The starting design is a 70-residue minibinder, built largely of strands, that sits against a kinase from Amycolatopsis. Its structures and all the binding effects below are predictions from modelling, not measurements.

Target sequence: MANSRGVLLYGPPAAGKDTITEQLLTIGPYTHFQRLKVGSGRTSGYRMGTSEQLTALRERGQVIYENQRYDATYVIDREELDTIVRKHERVPVLHVGQVDAVHAVCSSYPLTWTIVMVFCPRGEAEKRLIGRNDARIVERLAVWDDTLAEADPTLFDLVLNTAAFEPAHAAGLIDWCQRHRR

Starting design: MEPFKDKYKAINVMKFAFDDDEDYEILKIGDIVYVLIDTDDDKYYLVLVDLTDEKDIFAVLKEDVELIKE

Predicted structure:
């Protein structure tokens, strides 16, 4: 367990976490950790669950972190981390957008975590958001600003500017870091 | 329960986040969705918003959509 490894990708909207994760899955024993999601919205990328499942997880002390946006709850649970790390002996890759989630994971599920900040310059983030044709660009850039303002450099083992790297090369750097860090 | 691809329309504005750290999507009143599965014990349909992307499935509240009659 203390020798087991994990990757935390921290970053604002449009930073490229999904693209980097796709590349990681092709070059190593990585599994993208899918949060349990209860509520409406996109189902892809999540383990869709029920309010009863969530209540049971809370009662058994299995919730590491939960967050609510609109009418959906997103859960990082100990059971799924145990499946990835202990049962399948793979390296979990988690996406987080809040420092509190980083702290909760690191304190509640102690692995050798490699914590990577992934970002791009604000202008590049804005271009990526405009390309999505979203009427709420101002609100999304506010989330970008909040995420960057919250980021304490001392939390991260690696900081990557995704405007400077092809996704495959960024994944290669993360993989090297994760394998060679102590 | 049988999957079906009937056309429904949004009767309320719906906002979804991709996850806790990503942007949101909006379905506006009048937007079309295609119901795949009517689930018995919950409040949700499973729908497609775009028929050309059959893997991009959304859960929407049954109360937020209504069947379009021919």

The binder touches the kinase in two main places. Its residues 15 to 25, a loop and the flanking strands, reach among target Arg35, Arg42, Tyr46, Arg69, Tyr70, Tyr74, Arg136 and Arg140. Its sixth strand lies along the target loop running from Gly39 to Thr43, with binder Ile57 and Ala59 making main-chain hydrogen bonds.

## Candidate 1: D20I

Binder Asp20, in the loop, forms a salt bridge with target Arg35. If it becomes isoleucine, the binder is predicted to bind about as strongly. Ile20 packs against target Arg35 and Tyr74, and its backbone hydrogen-bonds to Arg69, so the new contacts probably offset the lost charge pair. The starting sequence remains the working design.

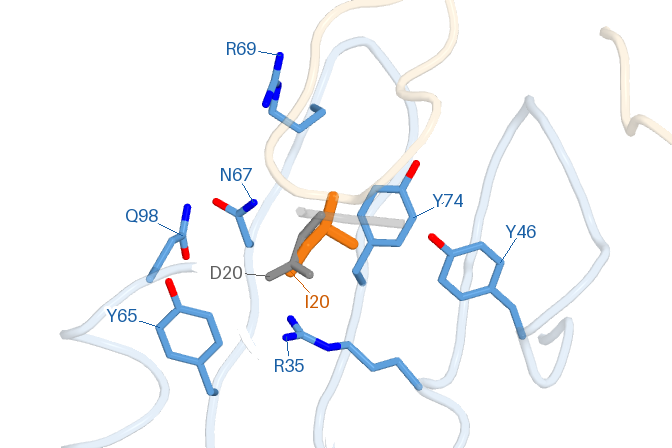
D20I near target Arg35, Arg69 and Tyr74, with the old side chain gray, the new one orange and target residues blue. Dashes in these pictures mark polar contacts in a single prediction; the text follows the consensus of the predictions, so the two can differ.

## Candidate 2: D20N, E22K, Y24L

Besides changing Asp20, this candidate replaces binder Glu22, which grazes target Pro13, Arg69 and Arg132, and Tyr24, which packs against target Tyr70 and Arg136 and hydrogen-bonds to Arg136, Glu139 and Arg140. The trio is expected to weaken binding greatly, and no reliable pose emerges. Losing two acids and an aromatic ring beside so many arginines may be too much, though the effects cannot be separated.

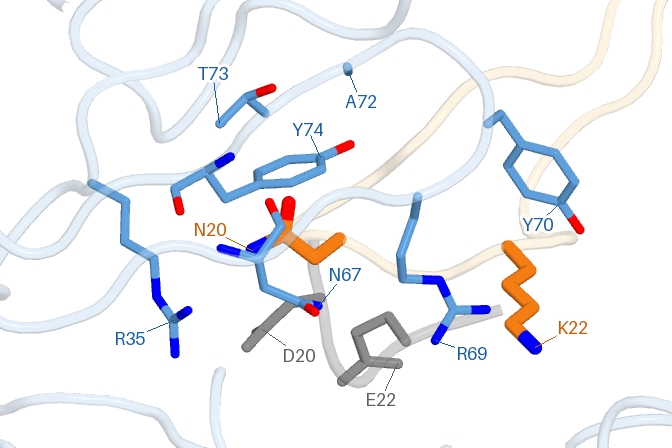
D20N and E22K, overlaid on the earlier pose, near target Arg35, Arg69 and Tyr74.

## Candidate 3: I26Q, F58W

Binder Ile26 only brushes target Arg136, while Phe58, on the sixth strand, rests on target Gly41 and Arg42. Against the working design, the computed outcome is positive for binding. Gln26 makes no lasting contact, and Trp58 keeps the same partners, perhaps covering them better with its broader ring. Binder Asp19 also gains hydrogen bonds to target Tyr46 and Asn67, and Asp20 pairs with target Lys17. Neither substitution is tested alone, and both enter the working design.

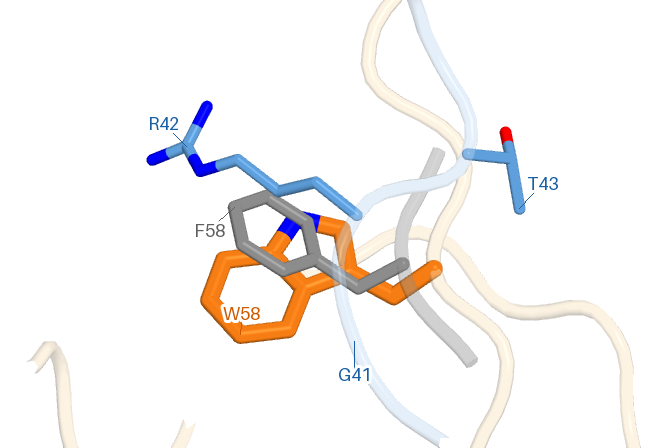
F58W beside target Gly41, Arg42 and Thr43.

## Candidate 4: A17M, F18L, D56R

Binder Ala17 sits against target Arg69 and Tyr70, Phe18 against target Arg42 and Tyr46, and Asp56 pairs with target Arg42. For this combination, predicted binding is far lower, with no dependable placement. Methionine may crowd the alanine's site, and Arg56 would bring a like charge toward target Arg42. The working design stands.

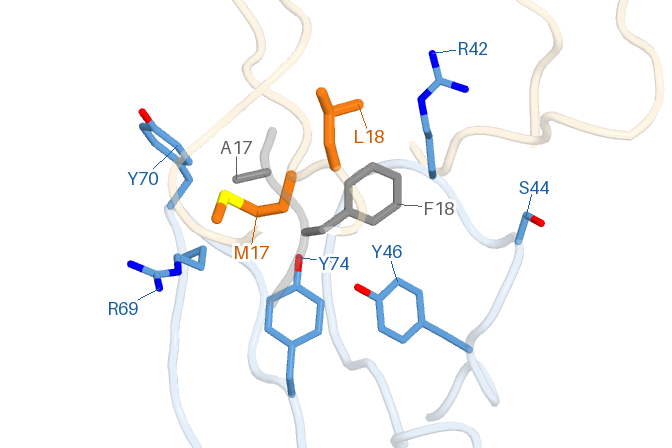
A17M and F18L, overlaid on the earlier pose, near target Arg42, Tyr46, Arg69 and Tyr70.

## Candidate 5: F16L

Binder Phe16, on the second strand, lies over target Ser40 and Gly41. Leucine here strongly destabilizes the modelled complex and is set aside. It touches the same residues, but binder Asp19 loses its hold on target Arg35 and Asn67, while Asp20 picks up Arg35. The ring may help position the following loop, although the local contacts do not explain so large a drop.

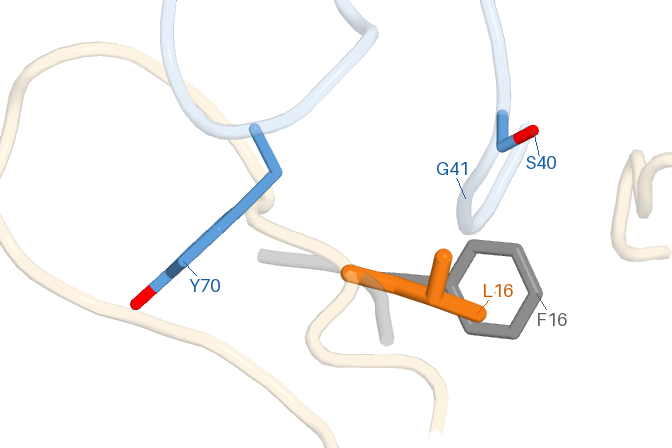
F16L near target Ser40, Gly41 and Tyr70.

## Candidate 6: D19T, E25P

Binder Asp19 pairs with target Arg35 and hydrogen-bonds to Tyr46, Asn67 and Gln98, while Glu25, on the third strand, pairs with target Arg42. Predicted binding by this variant trails the working design badly, and its pose is unresolved. Two salt bridges become impossible at once, and proline, lacking an amide hydrogen, may disrupt the strand.

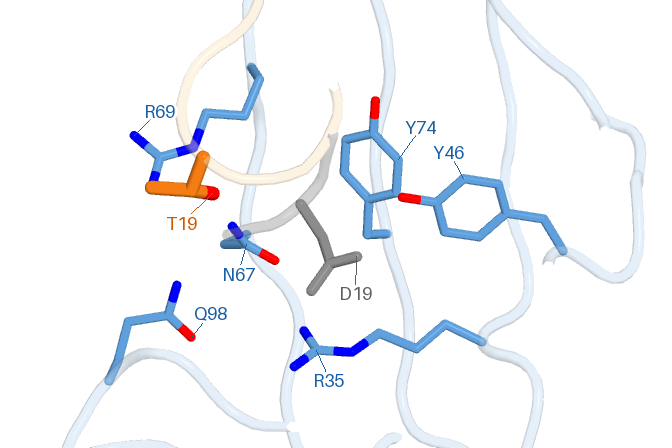
D19T, overlaid on the earlier pose, among target Arg35, Tyr46, Asn67 and Gln98.

## Candidate 7: F16L, E25I

Here the substitution over target Ser40 and Gly41 is combined with replacing Glu25, the partner of target Arg42. With both, the binder is predicted to bind about as strongly as the working design, which is retained. Leu16 makes only glancing contact, and Ile25 packs against target Arg136. Binder Ala17 leaves target Tyr70 and makes backbone hydrogen bonds to Lys37 and Arg42. This reseating may compensate for the leucine, so its cost seems to depend on context.

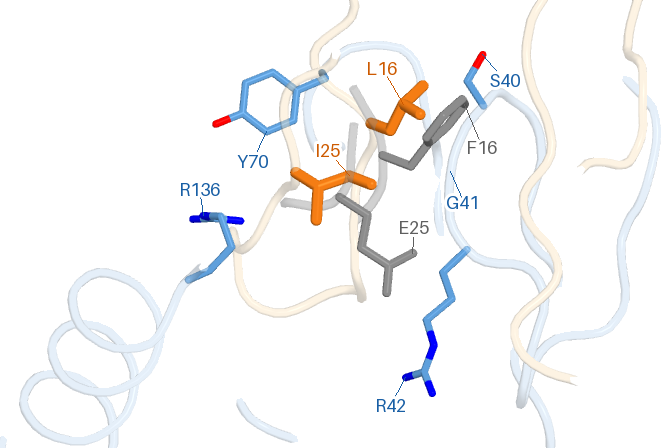
F16L and E25I near target Ser40, Gly41, Arg42 and Arg136.

## Candidate 8: Y44F, D56L

Binder Tyr44, on the fifth strand, packs against target Gly39 and Ser40, and Asp56 pairs with target Arg42. These substitutions are expected to weaken binding sharply, leaving no credible pose. As in candidate 4, the acid at 56 is gone, which makes its salt bridge a suspect, but the missing tyrosine hydroxyl could also matter.

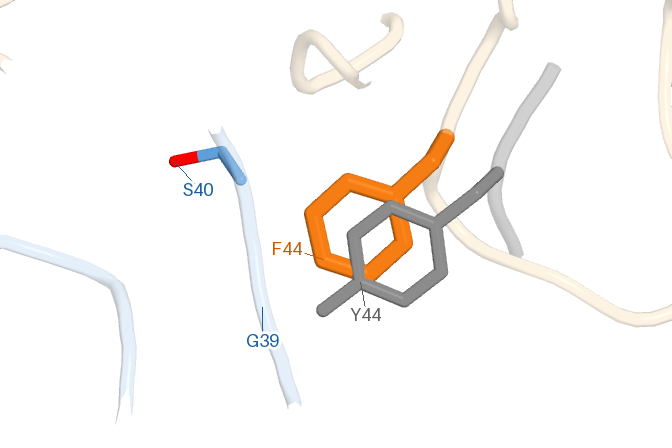
Y44F beside target Gly39 and Ser40.

## Candidate 9: D20E, E22G, L67N

In the working design, binder Asp20 pairs with target Lys17, Glu22 rests on target Val143, and Leu67 has no steady partner. The computed comparison comes out positive for binding. Glu20 forms a salt bridge with target Arg35, packs against Tyr74 and hydrogen-bonds to Tyr46, while its backbone engages Asn67 and Arg69. Binder Asp21 also reaches target Gln98.

The extra methylene plausibly lets one side chain supply both packing and charge. Gly22 scarcely touches the target but may let the loop adjust, and binder Asn67 makes no stable contact. All three are carried forward and share the credit.

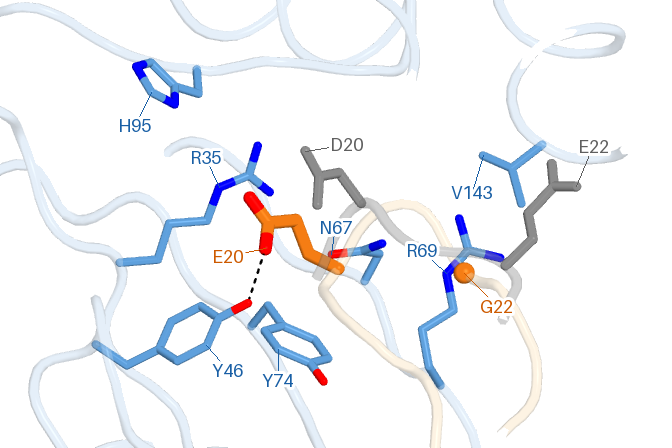
D20E and E22G near target Arg35, Tyr46, Arg69, Tyr74 and Val143.

## Candidate 10: F18A, D38L, A59Q

Binder Phe18 now packs against target Arg42 and Arg140, Asp38 has no regular contact, and Ala59 bonds backbone to backbone with target Gly41. For these substitutions, predicted binding is roughly steady, and none is adopted. Ala18 gives up most of the ring's contact, and Leu38 gains no partner. Gln59 keeps the main-chain bond, adds one to the backbone of target Gly39 and packs against Met48. Gains and losses may cancel.

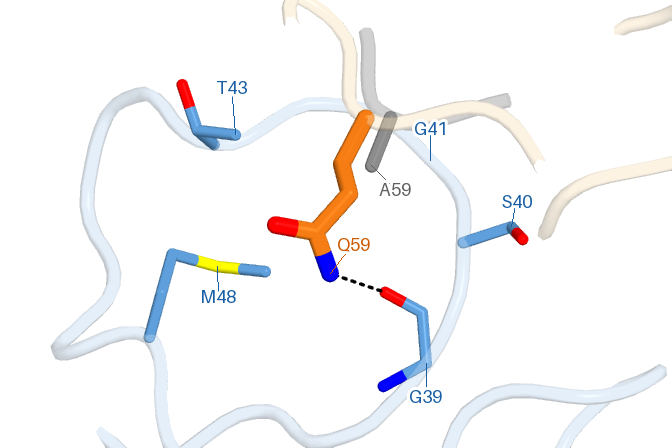
A59Q near target Gly39, Gly41 and Met48.

## Candidate 11: K15R, D23L, K55Y

Binder Lys15 leans on target Tyr70, Asp23 lies against target Glu139 and forms a salt bridge with Arg140, and Lys55 grazes target Ser44. Changing all three markedly destabilizes the predicted complex. Arg15 keeps its partner, Leu23 trades the salt bridge for packing that extends to target Val143, and Tyr55 has no steady contact. Binder Ala17 comes off target Tyr70. Added bulk may shift the binder, but no single cause stands out.

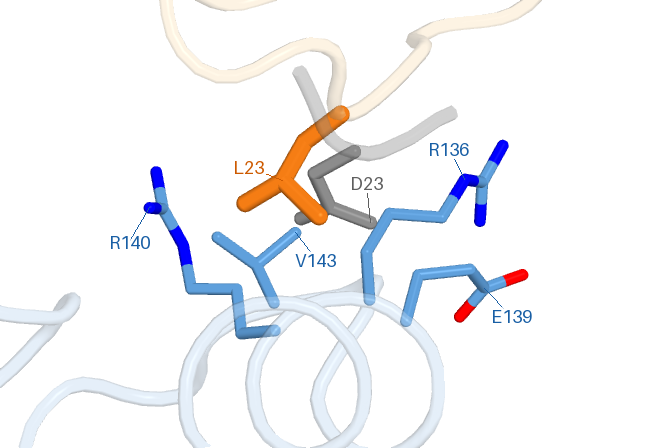
D23L near target Glu139, Arg140 and Val143.

## Candidate 12: F16L, E20M

This candidate replaces Phe16, over target Ser40 and Gly41, and Glu20, the partner of target Arg35 and Tyr46. Its modelled binding falls far behind that of the working design. Leu16 hardly touches the target. Met20 packs against target Arg35, Tyr74 and His95 but cannot make the glutamate's polar bonds, and binder Glu25 loses its salt bridge to target Arg42. Since F16L can be costly alone, methionine cannot take all the blame.

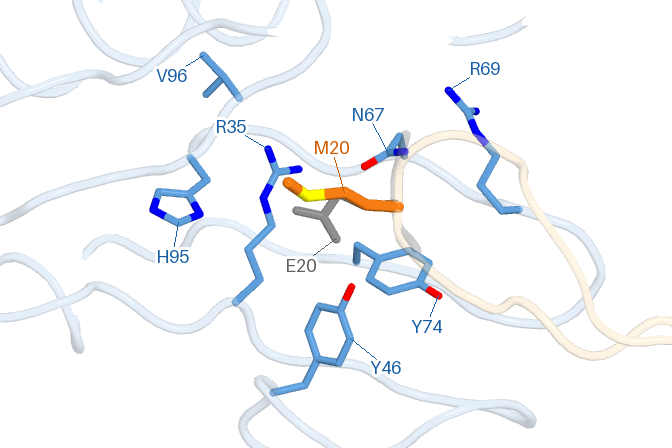
E20M among target Arg35, Tyr46, Tyr74 and His95.

## Candidate 13: D23A

Binder Asp23 sits against the target helix bearing Glu139 and Arg140, making a salt bridge and a hydrogen bond with the arginine. If it is trimmed to alanine, the binder is predicted to bind more strongly. Ala23 still packs against both residues, without the polar bonds. A carboxylate close to target Glu139 may cost more in repulsion and lost hydration than the salt bridge repays, whereas a methyl group fits without leucine's bulk. D23A joins the working design.

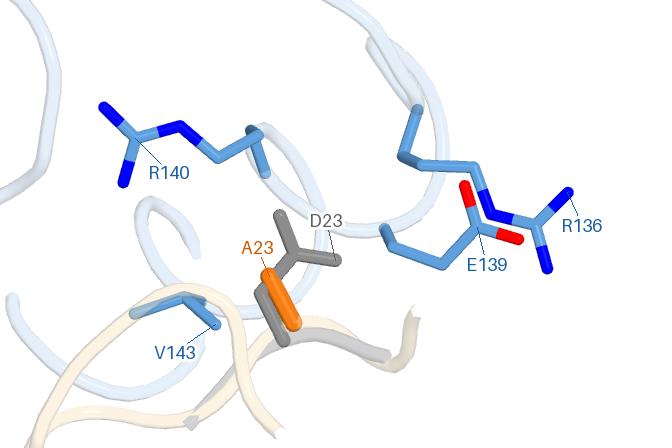
D23A beside target Glu139 and Arg140.

## Candidate 14: A23D, E25V

Binder Ala23, against target Glu139 and Arg140, reverts to aspartate, and Glu25, which pairs with target Arg42 and packs against Arg136, becomes valine. The pair is expected to weaken binding considerably. Asp23 recovers its salt bridge, while Val25 retains only the packing. Undoing D23A probably contributes. Losing the Arg42 pairing may too, although candidate 7 tolerates that.

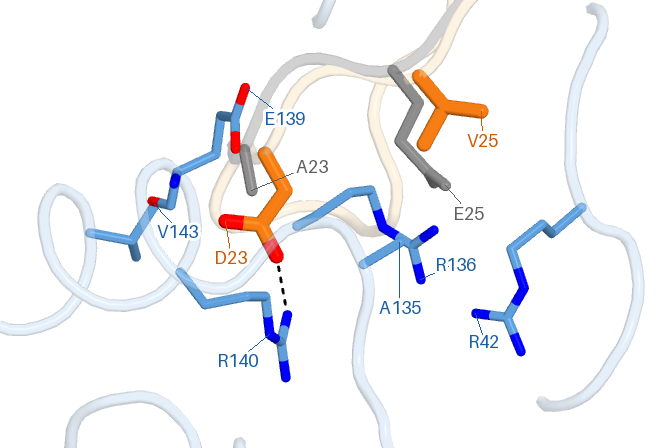
A23D and E25V near target Arg42, Arg136, Glu139 and Arg140.

## Candidate 15: E25D, D41E, V60M

Binder Glu25 spans target Arg42 and Arg136, Asp41 has no lasting contact, and Val60 skims target Ser40. Relative to the working design, the computed result is strongly negative for binding. Yet Asp25 forms salt bridges with both arginines, and the other two positions keep their minimal roles. The contacts do not account for the loss.

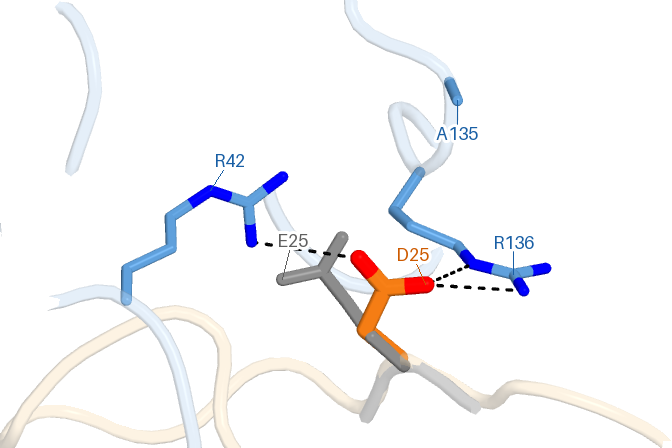
E25D near target Arg42 and Arg136.

## Candidate 16: D21N, E25D, A59V

Binder Asp21 hydrogen-bonds to target Gln98 and, through its backbone, to Arg69. Glu25 pairs with target Arg42, and Ala59 bonds to target Gly41. For this set, predicted binding is much lower. Asn21 keeps only the Gln98 bond, and Asp25 again pairs with both arginines. Val59 retains its backbone bond and packs against target Ser40, which binder Tyr44 leaves. Both candidates with E25D fare poorly, hinting that the shorter acid fits badly, though it is never tested alone.

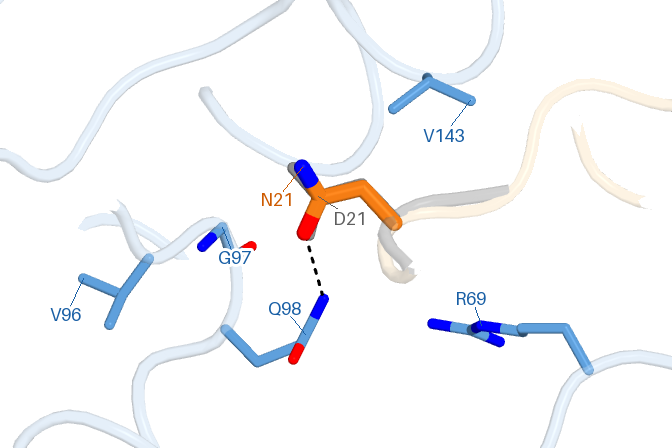
D21N near target Arg69 and Gln98.

## What the target wants

The best design is candidate 13, carrying D20E, E22G, D23A, I26Q, F58W and L67N. It has a confidently modelled interface and is predicted to bind far better than the start.

Final design: MEPFKDKYKAINVMKFAFDEDGAYEQLKIGDIVYVLIDTDDDKYYLVLVDLTDEKDIWAVLKEDVENIKE

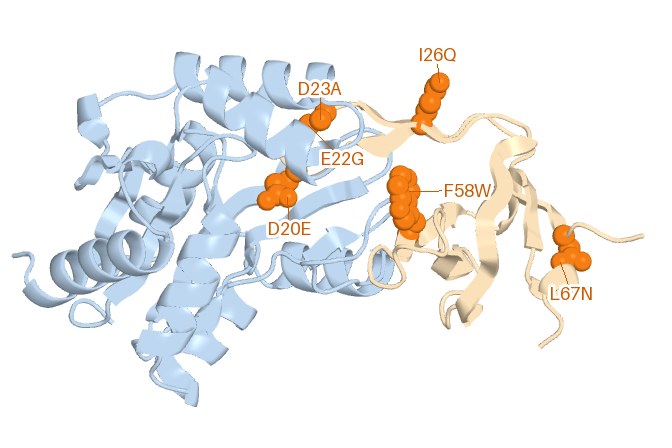
The final complex, with the target pale blue, the binder pale orange and side chains that differ from the start as orange spheres.

The predictions favor well-placed acids against this arginine-rich surface. Binder Glu20 reaches target Arg35 and Tyr46, Asp19 ends up paired with target Arg140, and Glu25 and Asp56 share target Arg42. Position 23 prefers alanine to aspartate, the only gain traced to a single substitution.

They also favor aromatic cover for the target's Gly39 to Arg42 loop, from binder Phe16, Tyr44 and Trp58, alongside main-chain bonds from positions 57 and 59. Binder Lys15, Ala17 and Tyr24 hold target Tyr70, while Phe18 appears more negotiable.

Leucine at binder position 16 is best avoided unless other changes compensate. Removing the acid at 56, shortening Glu25 and stripping several loop-region charges together also look risky, although that evidence comes from combined substitutions. An extra salt bridge does not by itself mean better predicted binding.